# A helical minibinder against a clostridial DUF86 protein

The starting design is an 89-residue minibinder of four helices that rests mainly on its first two against the target, a DUF86 domain-containing protein from Clostridia. All structures and binding outcomes described here come from computation, not experiment.

Target sequence: MNKEKIYRQLSLLKKYLKELNSLKNTPFDEFEENSIIRAAAERLLQVAIETVQNIGNHIIASRGYRNPKDYADIFRVLEEEKILPHDFSENLQQMAKFRNRLVHIYWDIDIKKVYDIIQNNLEDFERFAQIIIEEMDKEN

Starting design: MLTPEEKRKKLLKFLKKVKIANAENLEVRKEEGTITDDSYQQYQDTKEKIEKMIKVAEEGPSSDELEKLLAEAADLMGLDIEELIEILQ

Folding the sequences together gives this model.
């Protein structure tokens, strides 16, 4: 396992989360009407999700686990290996699918959903980071 | 209610739009400097899946093959099948 690569990815995730947290102070009306804020929020969310996927995929590859069938399946593999609880795996799988919406059907994004994720679900990324840190400590 | 041929044509148009969106997003990520080897691979994997779906849609699929293709497209986008049908209309 390349722990240095994982630490760099965790550092990027922390940076993205700091920027996403700064957007929590924006009222919904301003968030909905400001295209610059919406674009920033959508991109930050996209790259935060991808960072989590990349970390998960690196662990799967280095430990020789089952190859994921798609990018949501990364979290199902981590659940099968008892790294993630079932309900948390399901949450991260839904986040992976939402990333696909952000990239591929960006003209039809529910801005209320983006706002709700920023207000209520940034803790999921922190929880994932903590689980990964604990997994790396097991390999000392 | 869309006929199977109407679904096929609209799905094909949608998949081509998704292919363009995937490519455009990758180019923006390259310009931002936020692309990694792993992120790049995700765009390539998605491109390959979309291209296969386009080929099946162009080849005049059976009714069963079309329903499977609609389900695959919906799953890729994180949509319920009903949400996809709404978008196609």
């Amino acid at each position: 396992m390349n722990k240095e690569k994982i630490y760099r990815q965790l550092s990027l995730l922390k940076k993205y989360l700091k920027e996403l947290n700064s957007l929590k102070n924006t009222p919904f009306d301003e968030f909905e009407e400001n295209s610059i804020i919406r674009a920033a929020a959508e991109r930050l969310l996209q790259v935060a999700i991808e960072t989590v996927q990349n970390i998960g995929n690196h662990i799967i590859a280095s430990r020789g686990y089952r190859n994921p069938k798609d990018y949501a399946d990364i979290f199902r593999v981590l659940e099968e290996e008892k790294i993630l609880p079932h309900d948390f795996s399901e949450n991260l799988q839904q986040m992976a699918k939402f990333r696909n919406r952000l990239v591929h059907i960006y003209w039809d994004i529910d801005i209320k959903k983006v706002y709700d994720i920023i207000q209520n679900n940034l803790e999921d990324f922190e929880r994932f980071a903590q689980i990964i840190i604990e997994e790396m400590d097991k390999e000392n | 209610m869309l006929t199977p041929e109407e679904k096929r044509k609209k799905l094909l148009k949608f998949l081509k739009k998704v292919k363009i969106a995937n490519a455009e997003n990758l180019e923006v990520r390259k310009e931002e400097g936020t692309i990694t080897d792993d992120s790049y691979q995700q765009y390539q994997d998605t491109k390959e899946k979309i291209e296969k779906m386009i080929k099946v849609a162009e080849e005049g699929p059976s009714s069963d093959e079309l329903e499977k293709l609609l389900a695959e497209a919906a799953d890729l986008m994180g949509l319920d099948i009903e949400e996809l049908i709404e978008i196609l209309q």

On helix 1, the binder's Phe14, Lys17, Val18 and Ala21 cover the target's His104 to Trp107, while Arg29 and Glu32 form salt bridges with the target's Glu50 and Arg43. Helix 2 offers a polar face, running from Asp38 to Thr46. The end of helix 3, the following loop and helix 4 reach the target between Lys97 and Ile105.

Each round makes one change to the binder and is compared with the working design, the best one so far.

## Round 1: Q42F

Q42F, in helix 2, sharply decreases predicted affinity. Gln42 hydrogen-bonds to the target's Gln53 and Arg99 and lies against Tyr71. Phenylalanine still touches these residues and keeps the backbone hydrogen bond to Tyr71, but its ring cannot replace the amide's bonds, which probably contributes to the loss. Gln42 stays.

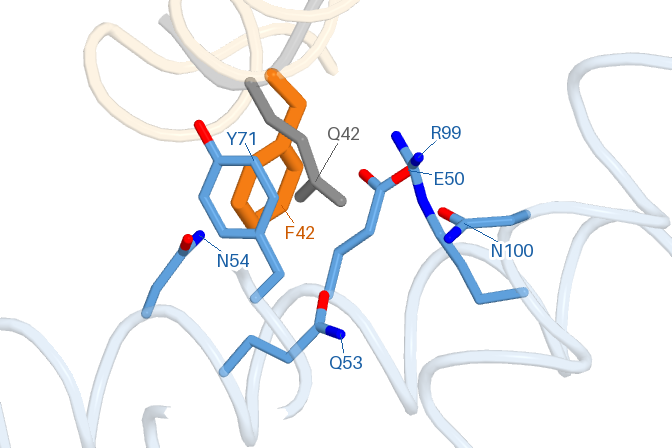
Q42F beside the target's Gln53, Tyr71 and Arg99, with the old side chain in gray, the new one in orange and target residues in blue. These views use one predicted model apiece and draw its polar contacts as dashes; the description keeps to bonds found in a majority of the models.

## Round 2: E83Y

With E83Y in helix 4, predicted binding is essentially unchanged. A salt bridge to the target's Arg101 gives way to a hydrogen bond from tyrosine to Asp108. The two contacts appear to be of similar worth, and the change is not adopted.

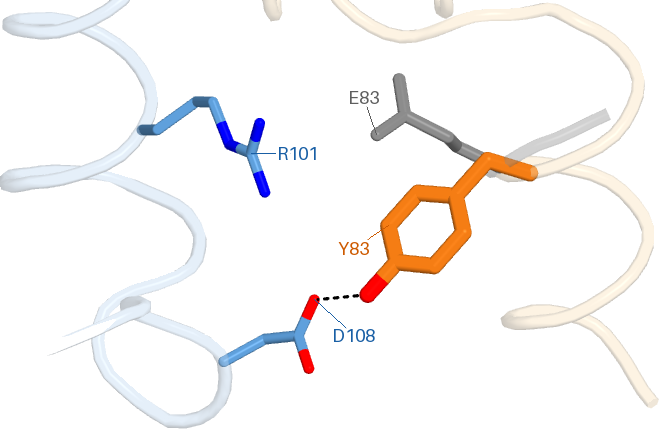
E83Y with the target's Arg101 and Asp108.

## Round 3: D38Y

D38Y, in helix 2, is computed to be unfavorable. Tyrosine keeps the aspartate's contact with the target's Asn54 but, being neutral, gives up the salt bridge to Lys5. The binder's neighboring Ser39 also loses its hydrogen bond to the target's Glu50. Negative charge seems useful here, and Asp38 is retained.

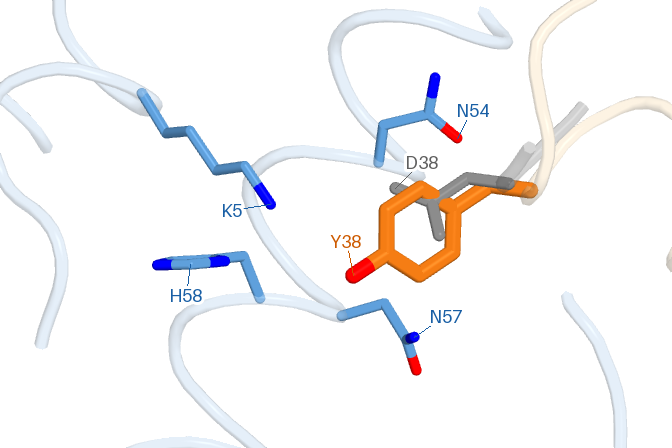
D38Y near the target's Lys5 and Asn54.

## Round 4: R29K

Predicted binding is greatly reduced by R29K in helix 1. Arg29 lies along the target's Arg43 and forms a salt bridge with Glu50. The lysine variant cannot be placed reliably on the target, so its contacts are unknown. Since the charge is preserved, the reach or flat guanidinium group of arginine may be what matters. Arg29 remains.

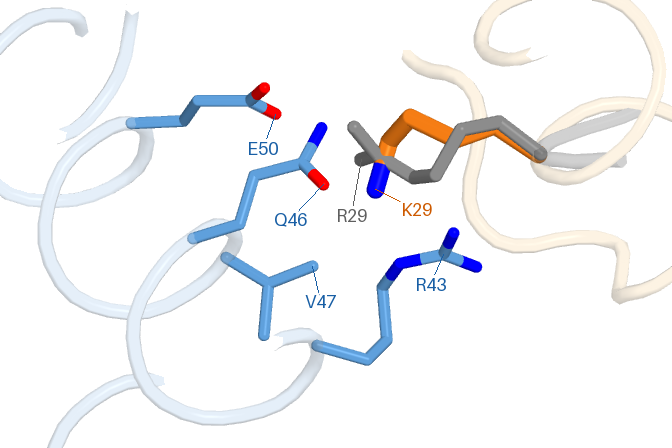
R29K, with the variant superimposed on the working design's pose, near the target's Arg43, Gln46, Val47 and Glu50.

## Round 5: N25H

N25H, also in helix 1, decreases predicted affinity. Histidine preserves the asparagine's hydrogen bond to the target's Gln46 and its contact with Val103, and adds a bond to Arg43. However, the binder's Ala21 and Asn22 lose interactions with the target's His104, suggesting that the larger ring shifts the helix. The change is dropped.

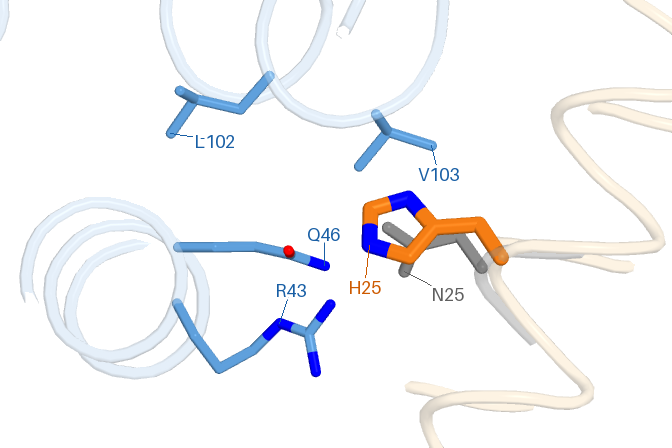
N25H among the target's Arg43, Gln46 and Val103.

## Round 6: Q42S

Q42S is computed to be strongly unfavorable. The variant's position on the target is too uncertain for contacts to be assigned, but serine is probably too short to bridge the target's Gln53 and Arg99 as glutamine does. Taken with Q42F, this suggests that the site needs both length and hydrogen bonding. Gln42 is kept.

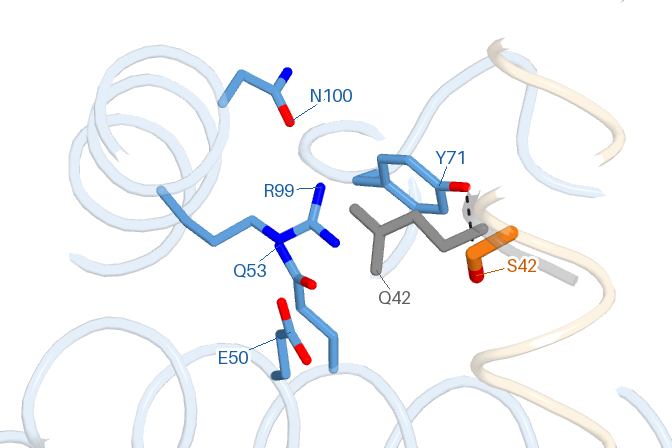
Q42S with the target's Gln53, Tyr71 and Arg99.

## Round 7: S39L

For S39L in helix 2, predicted affinity decreases steeply. Serine hydrogen-bonds to the target's Glu50, whereas leucine puts a nonpolar group against that carboxylate, a likely penalty. Helix 1 gains some contacts, but the binder's Gln42 and Asp45 lose close contact with the target's Arg99 and Tyr71, respectively. Ser39 stays.

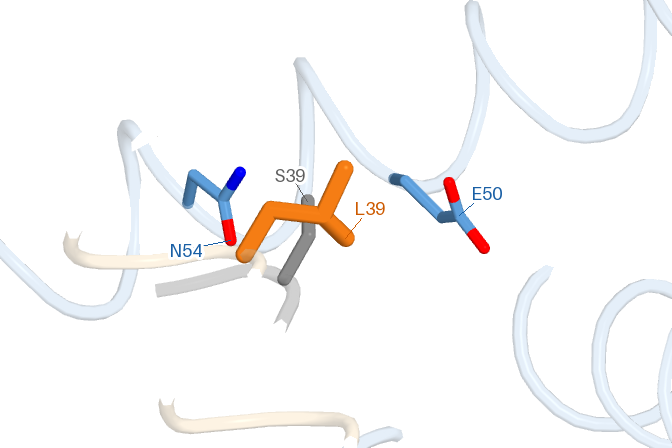
S39L beside the target's Glu50 and Asn54.

## Round 8: G78S

G78S, in the loop after helix 3, reduces predicted binding. Glycine's backbone hydrogen bond to the target's Arg101 is lost, while serine touches Lys97 and bonds to Asn100. The loop may depend on a backbone shape that glycine adopts more easily, and the change is set aside.

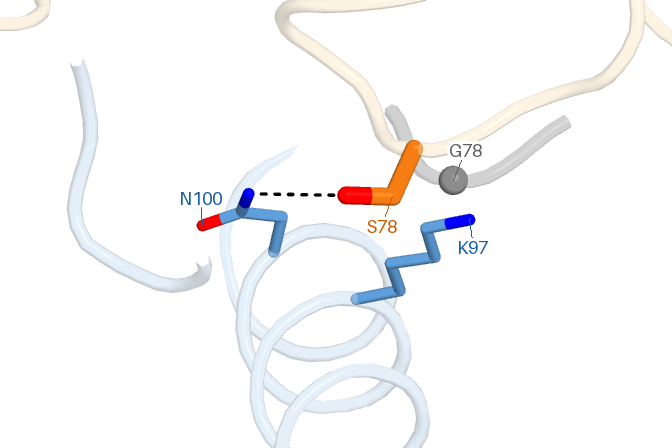
G78S near the target's Lys97 and Asn100.

## Round 9: R29W

A large decrease in predicted affinity follows R29W. Tryptophan lies against the target's Arg43, Val47 and Glu50, but offers Glu50 a neutral hydrogen bond in place of a salt bridge. As lysine also fares poorly, the site seems to need arginine's combination of charge and shape. Arg29 is retained.

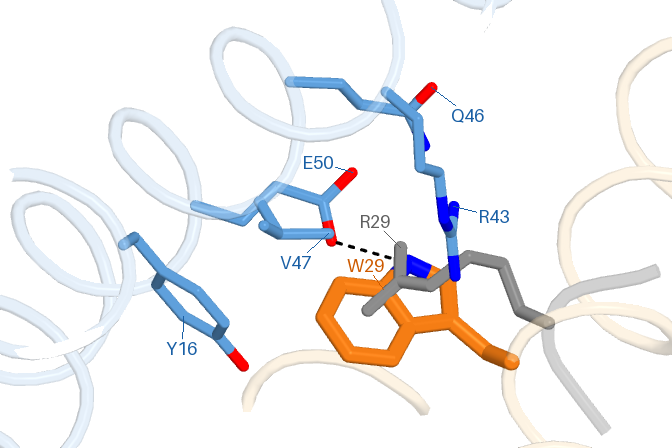
R29W among the target's Arg43, Val47 and Glu50.

## Round 10: D75N

D75N, in helix 3, leaves predicted binding about the same. Aspartate forms a salt bridge with the target's Lys97 but sits near the similarly charged Asp70. Asparagine gives up the bridge and hydrogen-bonds to Asp70, so the lost attraction and relieved repulsion may cancel. The working design keeps Asp75.

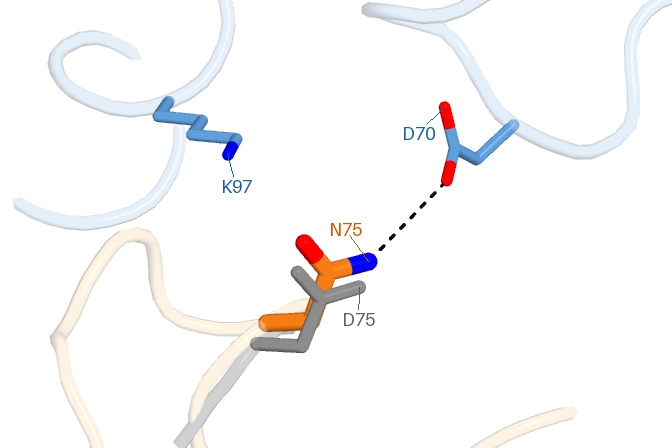
D75N with the target's Asp70 and Lys97.

## Round 11: A21G

A21G, in helix 1, has no clear effect on predicted affinity. Alanine touches the target's His104 and Tyr106, while glycine makes no lasting contact. Other helix 1 interactions lapse too, but the binder's Met77 gains contacts with the target's Arg101 and Ile105, perhaps compensating. The change is not carried forward.

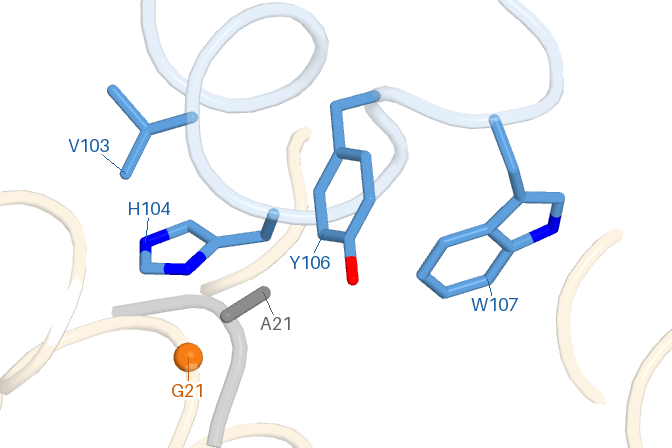
A21G beside the target's His104, Tyr106 and Trp107.

## Round 12: I87R

Predicted binding is improved by I87R in helix 4. Isoleucine only grazes the target's Asp108, whereas the longer, positive arginine forms a salt bridge with it. That pairing plausibly outweighs the nearby positive charge of the target's Arg101. Elsewhere, contact with the target's His104 is gained by the binder's Leu76 backbone and lost by Asn22. I87R enters the working design.

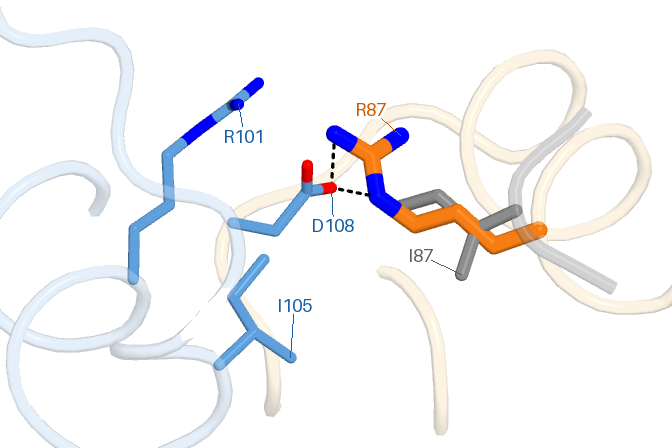
I87R with the target's Arg101, Ile105 and Asp108.

## Round 13: I85L

With I85L, also in helix 4, predicted affinity stays much as it was. Neither isoleucine nor leucine makes persistent contact with the target, so little effect is expected from this conservative swap. Ile85 remains.

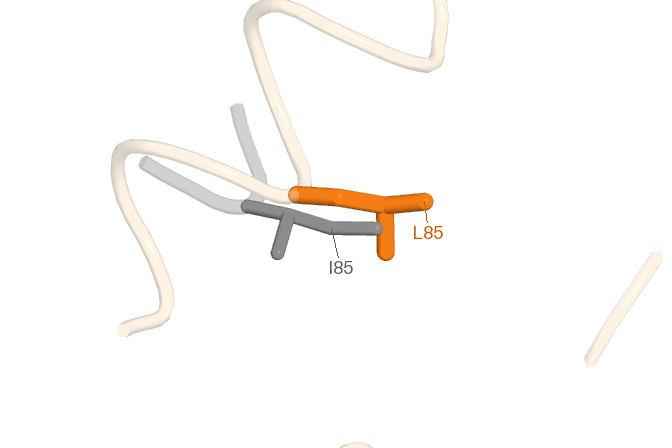
I85L, with no target residue near enough to be drawn.

## Round 14: V18D

V18D, in helix 1, reduces predicted binding. Aspartate keeps valine's contact with the target's His104 and adds a hydrogen bond to it. Yet the binder's Phe14, Lys17 and Ala21 lose contact with the target's Ile105, Trp107 and His104, respectively. A carboxylate probably fits badly in this largely nonpolar patch, and Val18 is kept.

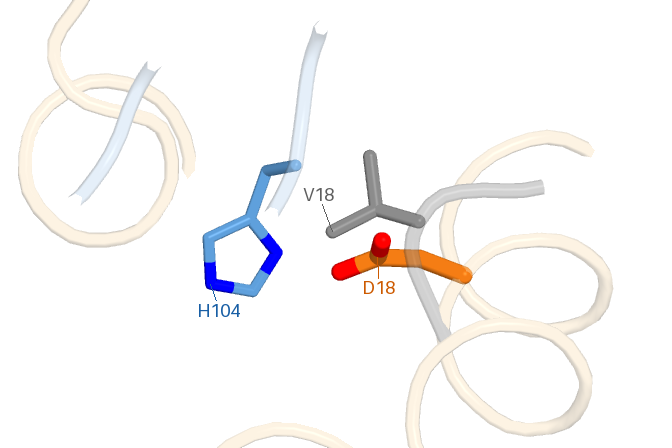
V18D next to the target's His104.

## Round 15: A21I

A21I is computed to be highly unfavorable. Isoleucine touches the target's Trp107 in place of alanine's partners, His104 and Tyr106, and the binder's Phe14 comes away from Ile105 and Trp107. Given that glycine is tolerated, the likely problem is bulk that keeps helix 1 from seating closely. Ala21 stays.

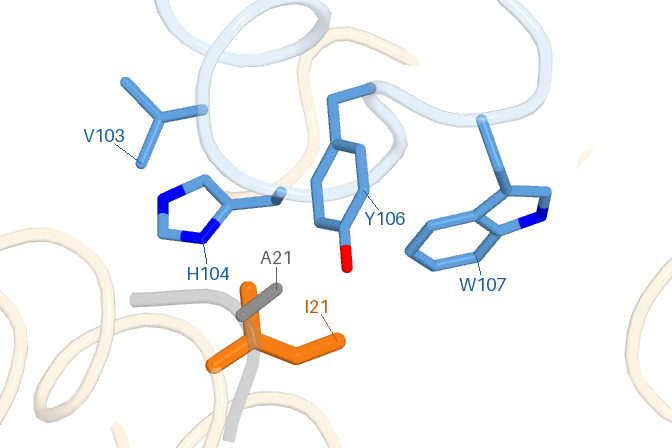
A21I near the target's His104, Tyr106 and Trp107.

## Round 16: T46E

Predicted affinity increases with T46E in helix 2. Threonine simply rests against the target's His104. Glutamate keeps that contact, adds a hydrogen bond to it and forms a salt bridge with Arg99, so its length and charge appear to suit both partners. The binder's Asn22 regains its interactions with His104, although Gln42 loses its hydrogen bonds to the target's Arg99 and Tyr71. The change is adopted.

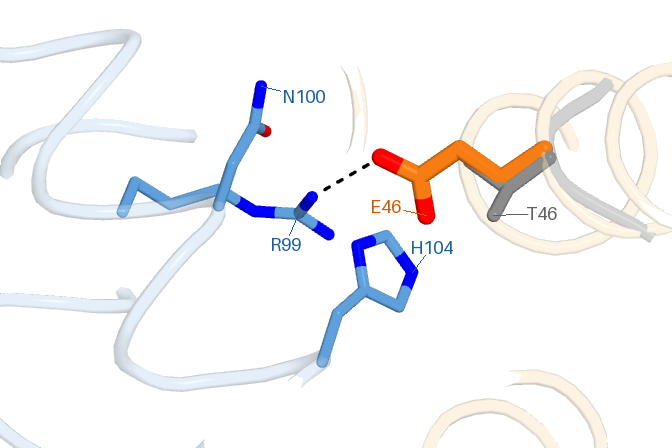
T46E with the target's Arg99, Asn100 and His104.

## The resulting design

The best design combines I87R and T46E. Its predicted binding is greatly improved over the start, and its interface is modelled with confidence.

Final design: MLTPEEKRKKLLKFLKKVKIANAENLEVRKEEGTITDDSYQQYQDEKEKIEKMIKVAEEGPSSDELEKLLAEAADLMGLDIEELIERLQ

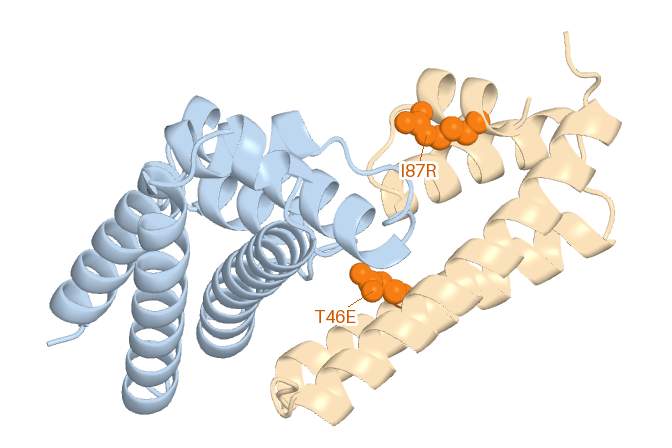
The final complex, with the target in pale blue, the binder in pale orange and the side chains that differ from the start as orange spheres.

## What this target wants from a binder

The predictions favor a polar core with closely matched side chains. The binder's Arg29 and Ser39 engage the target's Glu50, Gln42 reaches Gln53 while lying against Tyr71 and Arg99, and Asn25 bonds to Gln46. Charge complementarity is favored too, with aspartate at binder position 38 for the target's Lys5, glutamate at 46 for Arg99 and His104, and arginine at 87 for Asp108.

Against the target's His104 to Trp107, the predictions favor a close, mostly nonpolar fit, with valine at binder position 18 and a residue as small as alanine or glycine at 21. Glycine is preferred at loop position 78, while positions 75, 83 and 85 tolerate the substitutions tried.

The changes to avoid, on these predictions, are hydrophobic replacements at 29, 39 or 42, extra bulk at 21 or 25, an acid at 18 and loss of the acid at 38. Even keeping the charge at 29 with lysine, or the polarity at 42 with serine, carries a large predicted cost.